Scientist: Which surface does this minibinder cover on its target, a bacterial cupin type-1 domain-containing protein?

The target sequence is: MEATGDVIREVPGLYQVIRFVPLRRTKSVAFDWLPLREIGRIDAIDRVMHGPGAFSPGSVGEVERPWYMHPHQDDHLLVLHGTRHVEIYTAAHGRIERFIAEPDRIEMNGELLYDGPAVLVWPRGVFHRIISGESGSASVNLATHHEGFDIRTNFNVYDLDPATGRFECIREGHLDQGGLT

The starting binder, 92 residues long, is: HRDDERAYFREVRRLMRELLESLEQGKSIGDSEAFKRLVKAARKSPNPLYQQLAALLIAVARGPRSMSPEEIKQILERLLAALEREFEDDDD

Predicted starting complex, target first:
Amino acid sequence: MEATGDVIREVPGLYQVIRFVPLRRTKSVAFDWLPLREIGRIDAIDRVMHGPGAFSPGSVGEVERPWYMHPHQDDHLLVLHGTRHVEIYTAAHGRIERFIAEPDRIEMNGELLYDGPAVLVWPRGVFHRIISGESGSASVNLATHHEGFDIRTNFNVYDLDPATGRFECIREGHLDQGGLT
Amino acid sequence: HRDDERAYFREVRRLMRELLESLEQGKSIGDSEAFKRLVKAARKSPNPLYQQLAALLIAVARGPRSMSPEEIKQILERLLAALEREFEDDDD
């Protein structure tokens, strides 16, 4: 699959990597930008802070490394500090893809994709899970909400077997959303 | 109800098979009536497999440098197999 323009890499139904374009450079100051037509409508901005080595989602019972899946949300991940190890999966693609996203670098499966700032995008239905590096990480997620979006279930947690694609919801998202009660 | 889920699955399966036939015949995927109905049917379900199907079909419809017809067929076949494992009743 070949990307065009500012889209560095794309696999339909699984992910896009979209670079920021250098805009302005002065002493000790750098501006990079991403025109919204490249990522479409954004309905929410999530500020996501991870401590060192954090798992997201966290363990549920005996399932140490479970997964998120948003049935009605697309994610656009921008890492501003630290290192974020992102794994994504769909039954359609049948294997885990592994990204390392940092403020000025993004790799996939050990290959450098772009030596600069980029957004990692995955659409609705994609299973994903994250571990942060030793310094933790900070990110902004630019979320697109689709018809049917429900904040109570958007962060449901799944047990997933990548070898077979079998999955089970093992925790409803709202149970960890005490601020909404 | 489980009977309603099986009925819904059977309709989605029928549409997926129709789309796969169209691809084998070399027809444009974006103009297929089955394609349009699948996108509509899948997009509201909270089931991950239906959402993966919807995301794939929507991305293919946008068209730039998309997968070959054969790659699309293989992915659709994997999704169909996953749906069959999820929803088909294997009683006896």

Colleague: It covers mostly loops, around target Pro12, Pro71 and His72, Thr90 to Ala92, Pro123 to Gly125, Glu147 and Thr164, along with the strand residues Phe127 and Phe167. The binder's third helix supplies much of the contact, flanked by its second and fourth helices and connecting loops. All the structures and changes in binding we discuss are computed, not measured.

Scientist: What happens with binder Arg43 to Gln, Gln52 to Thr, Arg78 to Gln and Glu86 to Asp?

Colleague: That mutant ranks far lower than the start, with no reliable placement on the target. Originally, Arg43 forms a salt bridge with target Glu147, Gln52 hydrogen-bonds to the backbone of target Ala91 and Gly125, and Arg78 to that of Ala92. Glu86 only grazes target Phe167. Shorter side chains may fall short of these partners, but no single substitution can be blamed.

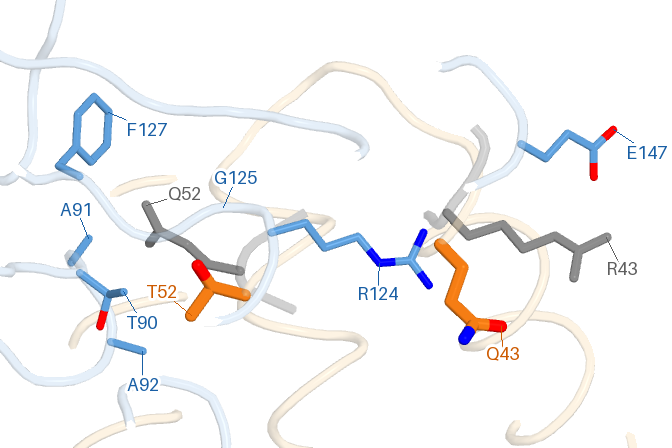
Binder Gln52 to Thr and Arg43 to Gln, with old side chains gray, new ones orange, and target residues including Ala91, Arg124, Gly125 and Glu147 blue. Each close-up shows one of several predicted models, with close polar atoms joined by dashes; the text counts only contacts that most of the models share.

Scientist: And Ala55 to Gly, in the third helix?

Colleague: It ranks far lower. The alanine methyl rests against target Pro123, and without it no dependable complex is predicted. Glycine probably costs both that packing and some helix stability.

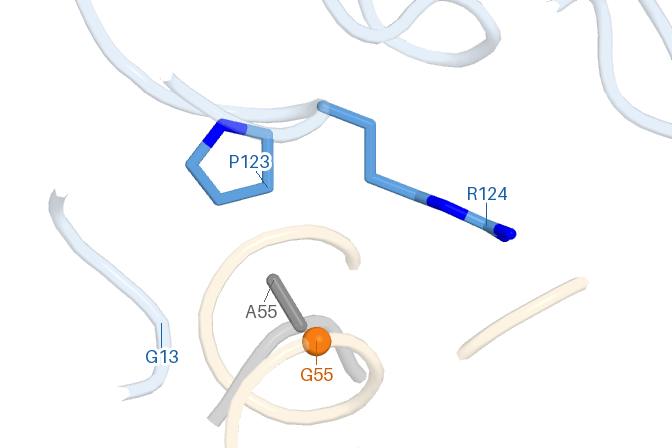
Binder Ala55 to Gly, beside target Gly13, Pro123 and Arg124.

Scientist: How about Ala55 to Lys?

Colleague: This also ranks far lower, again without a trustworthy binding arrangement. A long, charged chain presumably cannot fit where the methyl meets target Pro123. The start remains the working design.

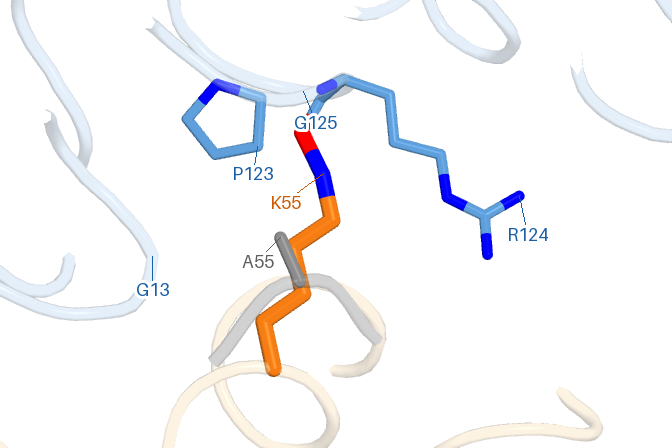
Binder Ala55 to Lys, with target Gly13, Pro123, Arg124 and Gly125.

Scientist: What of Gln25 to Arg, Arg43 to Lys, Lys44 to Asn and Ala59 to Gly together?

Colleague: The ranking is about the same, so none is kept. Binder positions 43 and 44 lose their salt bridges to target Glu147, though Lys43 retains a backbone hydrogen bond with target Arg124. Gly59 hardly reaches target Pro12, but binder Val60 now packs there, perhaps compensating. Position 25, in the first helix, has no lasting contact either way. The Glu147 charge pairs appear dispensable.

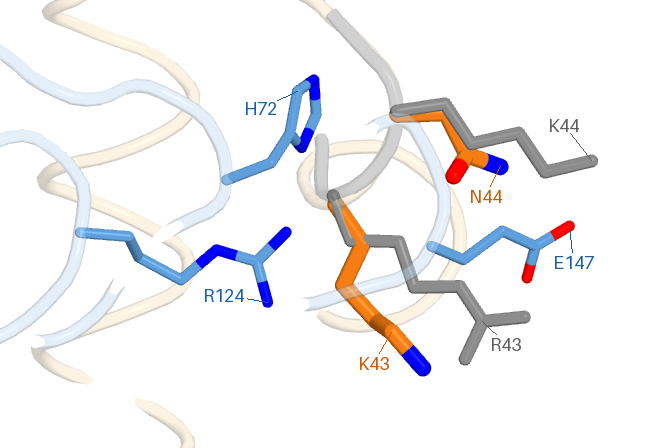
Binder Arg43 to Lys and Lys44 to Asn, near target His72, Arg124 and Glu147.

Scientist: How does Ile75 to Ala fare, in the fourth helix?

Colleague: It ranks higher and becomes the working design. Isoleucine only skims target Ala92 and His93, whereas alanine packs against Ala92, and binder Arg85 gains packing on target Thr164. The smaller residue may let the helix settle closer. The gain comes despite lost backbone hydrogen bonds to target His72 and a lost salt bridge to target Glu2.

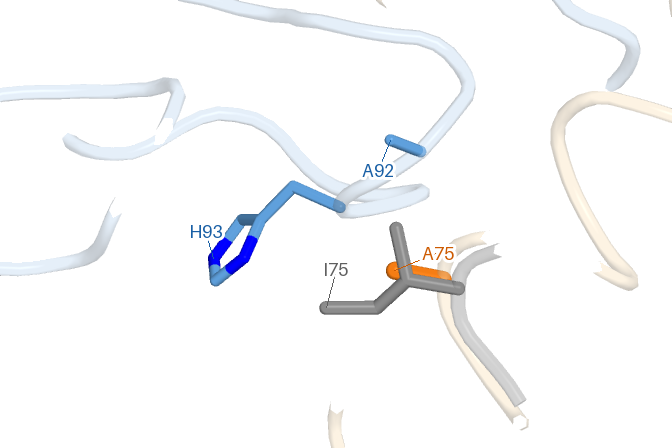
Binder Ile75 to Ala, next to target Ala92 and His93.

Scientist: And Lys44 to Arg, in the loop after the second helix?

Colleague: It ranks about level with the working design, so lysine stays. Arginine preserves the salt bridge to target Glu147, packs against that residue and restores a backbone hydrogen bond to target His72. These extra contacts bring no evident benefit.

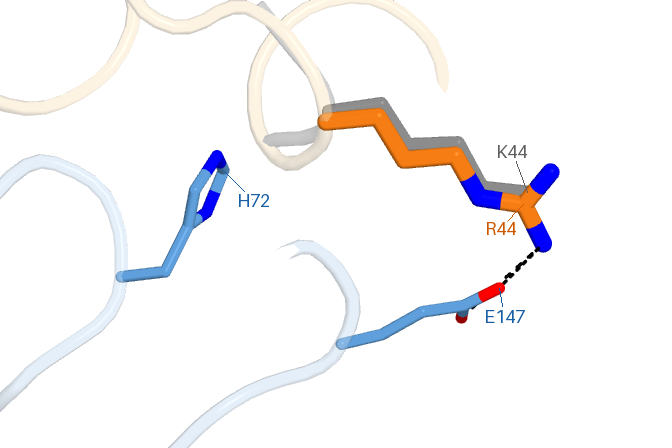
Binder Lys44 to Arg, with target His72 and Glu147.

Scientist: What about Arg65 to Phe, Ala75 to Lys, Leu79 to Val and Arg85 to Ala?

Colleague: This mutant ranks lower and is set aside. Lys75 and Val79 still lie against target Ala92, and loop position 65 had little contact to lose. Ala85, however, gives up arginine's packing and hydrogen bond at target Thr164, while binder Lys44 loses its salt bridge. A loosened fourth helix is plausible, though the substitutions' effects cannot be separated.

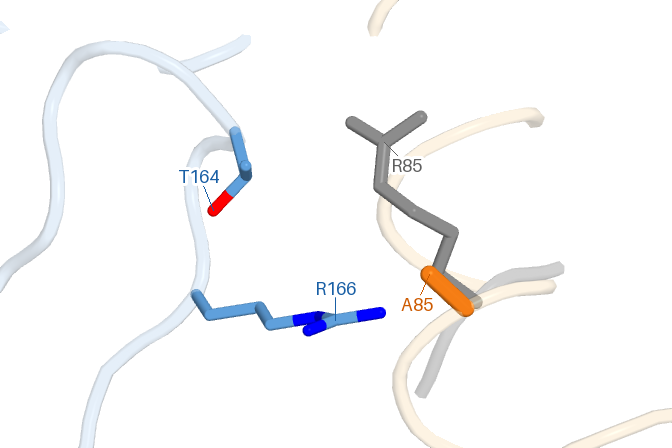
Binder Arg85 to Ala, near target Thr164 and Arg166.

Scientist: What does Arg78 to Phe do?

Colleague: It sends the ranking far lower and leaves the binder's placement uncertain. From the fourth helix, arginine packs against target Ala92 and His93 and hydrogen-bonds to the Ala92 backbone. A rigid phenyl ring cannot donate that bond, which may explain the fall.

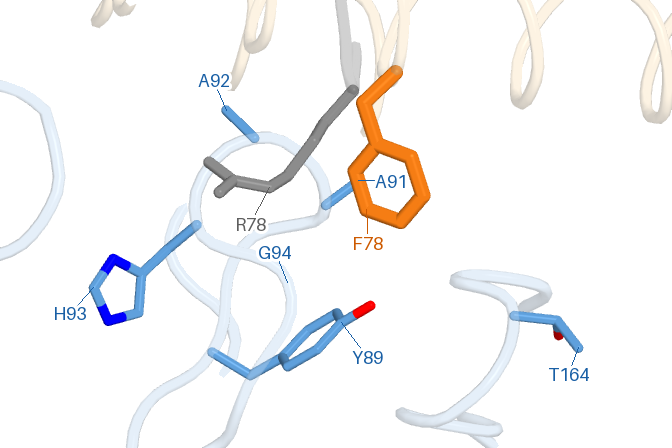
Binder Arg78 to Phe, with target residues including Tyr89, Ala92 and His93.

Scientist: And Phe35 to Ala, in the second helix?

Colleague: That ranks higher, and Ala35 joins Ala75 in the working design. Neither side chain at 35 keeps contact with the target. Elsewhere, binder Arg43 and Lys44 gain backbone hydrogen bonds to target His72, and Arg43 gains a salt bridge to target Glu147 while losing its bond to Arg124. The helix may shift, but the contacts offer no direct explanation.

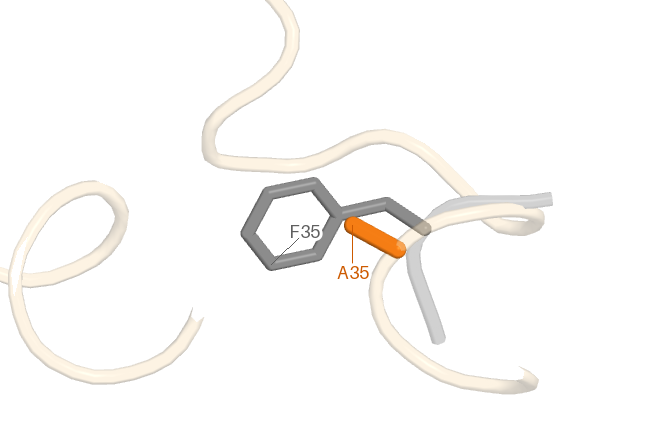
Binder Phe35 to Ala, with no target residue close enough to draw.

Scientist: How does Lys44 to Ile compare?

Colleague: The rank is essentially unchanged, so the working design keeps lysine. Isoleucine retains the backbone bond to target His72 and the packing on Glu147, without the salt bridge. Positive charge again seems unnecessary here.

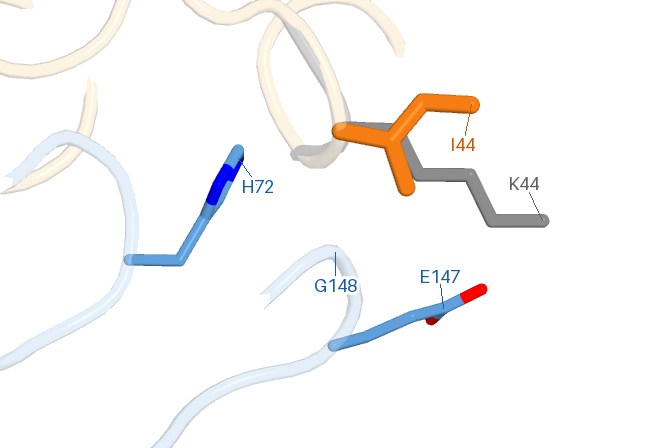
Binder Lys44 to Ile, beside target His72, Glu147 and Gly148.

Scientist: What about Leu79 to Phe, in the fourth helix?

Colleague: It ranks far lower. The ring still meets target Ala92, as leucine does, but binder Ala75 loses its packing there and Arg85 stops packing on target Thr164. The added bulk probably props the helix away from the surface.

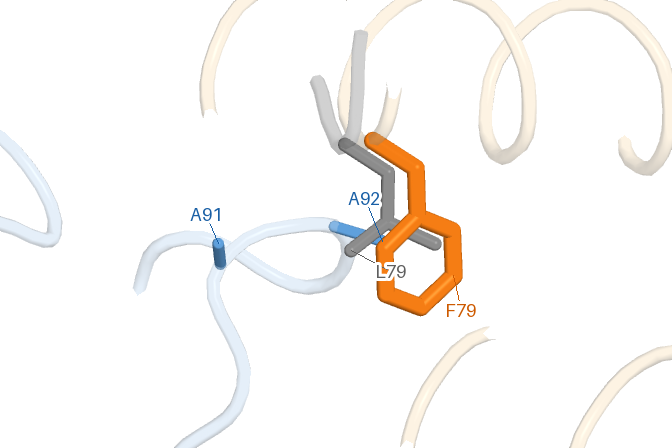
Binder Leu79 to Phe, by target Ala91 and Ala92.

Scientist: And Gln52 to Tyr, in the third helix?

Colleague: The mutant ranks far lower, with no convincing docked structure. Glutamine fits against target Thr90 and Gly125 and hydrogen-bonds to the backbone of Ala91 and Gly125. Its amide suits exposed loop backbone, and the larger tyrosine likely cannot reproduce that geometry.

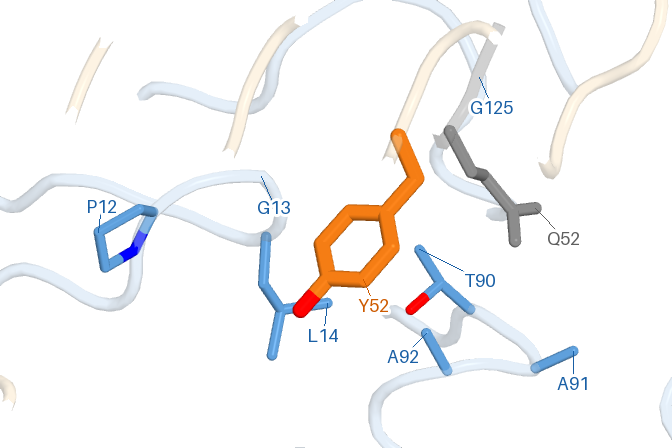
Binder Gln52 to Tyr, with target residues including Thr90, Ala91 and Gly125.

Scientist: What comes of Ala55 to Gly, Ala75 to Gly, Leu79 to Ala and Arg85 to Gln?

Colleague: Together they rank lower. Gly55 loses target Pro123, Gly75 scarcely reaches target Ala92, and Gln85 only brushes target Thr164 and Arg166, although Ala79 still packs on Ala92. Thinner packing across two helices is a reasonable inference. The contacts do not explain why the drop is milder than with Gly55 alone in the starting design.

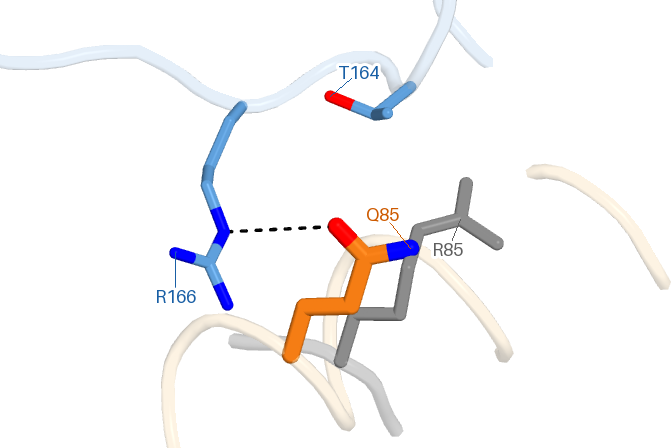
Binder Arg85 to Gln, near target Thr164 and Arg166.

Scientist: How about Ser45 to His, Asn47 to Met, Gln51 to Leu and Gln52 to Leu?

Colleague: This set ranks far lower and cannot be positioned with confidence. In the working design, loop residue Ser45 makes a backbone hydrogen bond to target His72, Asn47 grazes target Phe167, and Gln51 packs on target Pro71 and Arg124, hydrogen-bonding to the latter. Leucine can replace neither glutamine's side-chain bonds, a likely cost, though the loop substitutions may contribute.

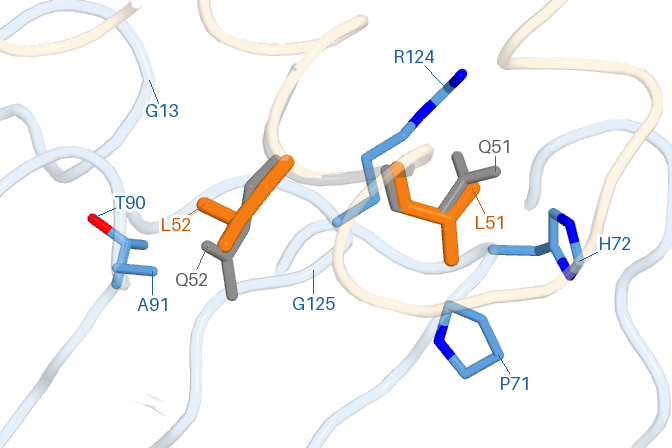
Binder Gln52 to Leu and Gln51 to Leu, laid onto the earlier design's pose, with target residues including Pro71, Thr90, Arg124 and Gly125.

Scientist: And Lys44 to Ile, Ser45 to Glu, Ala54 to Val and Glu86 to His?

Colleague: The mutant ranks higher, and all four enter the working design. Val54, in the third helix, packs on target Arg124, where alanine had no consistent contact. His86, in the fourth, lies against target Phe167, which glutamate only grazed. Positions 44 and 45 keep their backbone bonds to target His72, and binder Pro64 gains contact with target Pro12 as Leu56 loses it. Since Ile44 alone makes little difference, the new packing may be responsible, but no one substitution can take the credit.

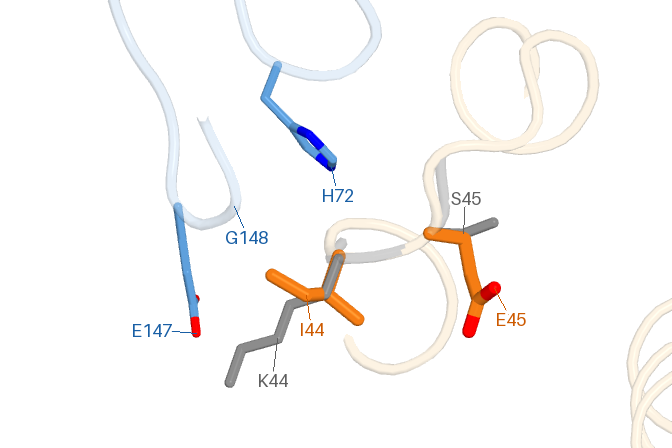
Binder Lys44 to Ile and Ser45 to Glu, with target His72, Glu147 and Gly148.

Scientist: What does Val54 to Gln give?

Colleague: A lower rank, so valine stays. Glutamine still packs on target Arg124 and adds a hydrogen bond to it, and the binder picks up contacts with target Arg166. Yet binder Arg43 loses its backbone bonds to target His72 and Arg124, and Ile44 loses its own to His72. Accommodating the longer side chain may displace that segment.

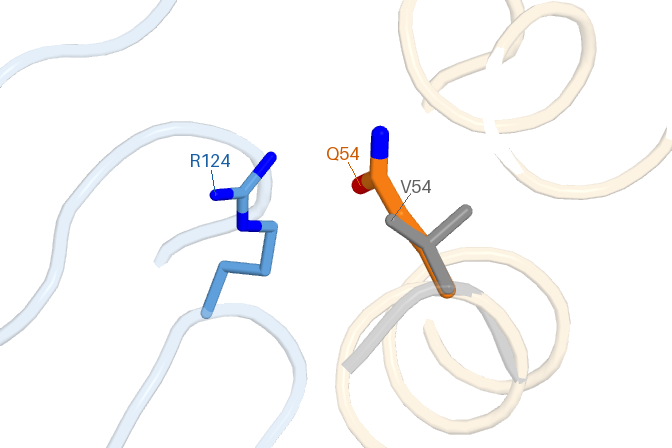
Binder Val54 to Gln, beside target Arg124.

Scientist: And Ile44 to Met?

Colleague: The ranking hardly moves, and isoleucine is retained. Methionine packs on target Glu147 and additionally Gly148, while binder positions 44 and 45 lose their backbone bonds to target His72. The gain and losses may offset each other.

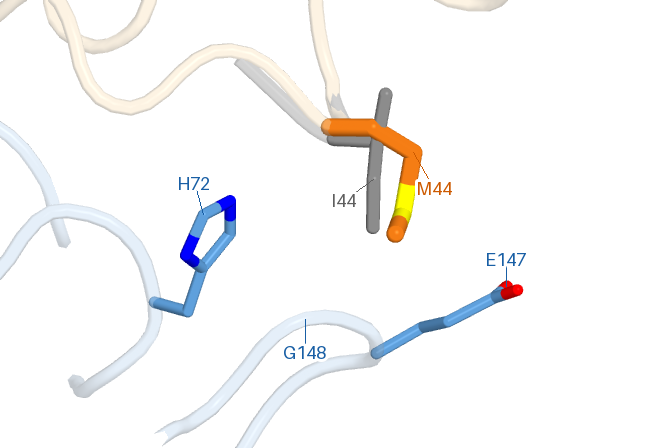
Binder Ile44 to Met, near target His72, Glu147 and Gly148.

Scientist: Which design is best overall?

Colleague: The one carrying Phe35 to Ala, Lys44 to Ile, Ser45 to Glu, Ala54 to Val, Ile75 to Ala and Glu86 to His. It ranks far higher than the start, and its interface is predicted with confidence.

Its sequence is: HRDDERAYFREVRRLMRELLESLEQGKSIGDSEAAKRLVKAARIEPNPLYQQLVALLIAVARGPRSMSPEEIKQALERLLAALERHFEDDDD

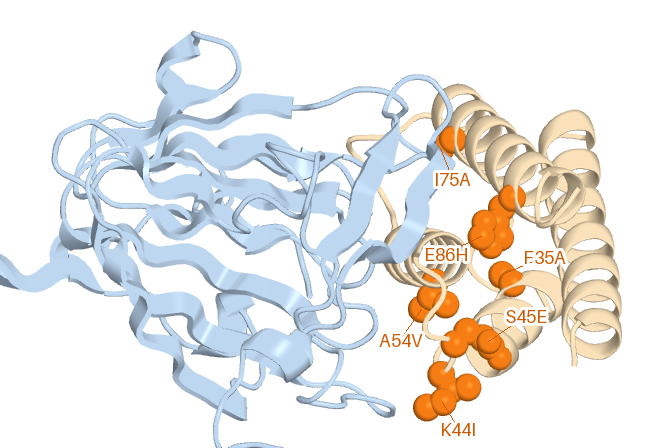
The whole final complex, with the target pale blue, the binder pale orange and side chains that differ from the start as orange spheres.

Scientist: So what does this target want from a binder?

Colleague: The predictions favor a close fit to its loops, with polar side chains reaching their backbone: binder Gln52 to target Ala91 and Gly125, and binder Arg78 to target Ala92. Binder Gln51 at target Arg124 and Arg85 at target Thr164 also look useful, though that evidence comes from combined substitutions.

For packing, they favor alanine at binder 55 against target Pro123, and alanine at 75 with leucine at 79 against target Ala92. Valine is preferred to glutamine at binder 54, and alanine to phenylalanine at 35, away from the interface. Binder Pro48, Leu49 and His86 cover target Phe167, although their individual value is untested. Binder position 44 accepts varied side chains and needs no salt bridge.

They disfavor aromatic replacements at binder 52, 78 and 79, glycine or lysine at 55, and combinations that strip away the hydrogen-bonding side chains of the third and fourth helices.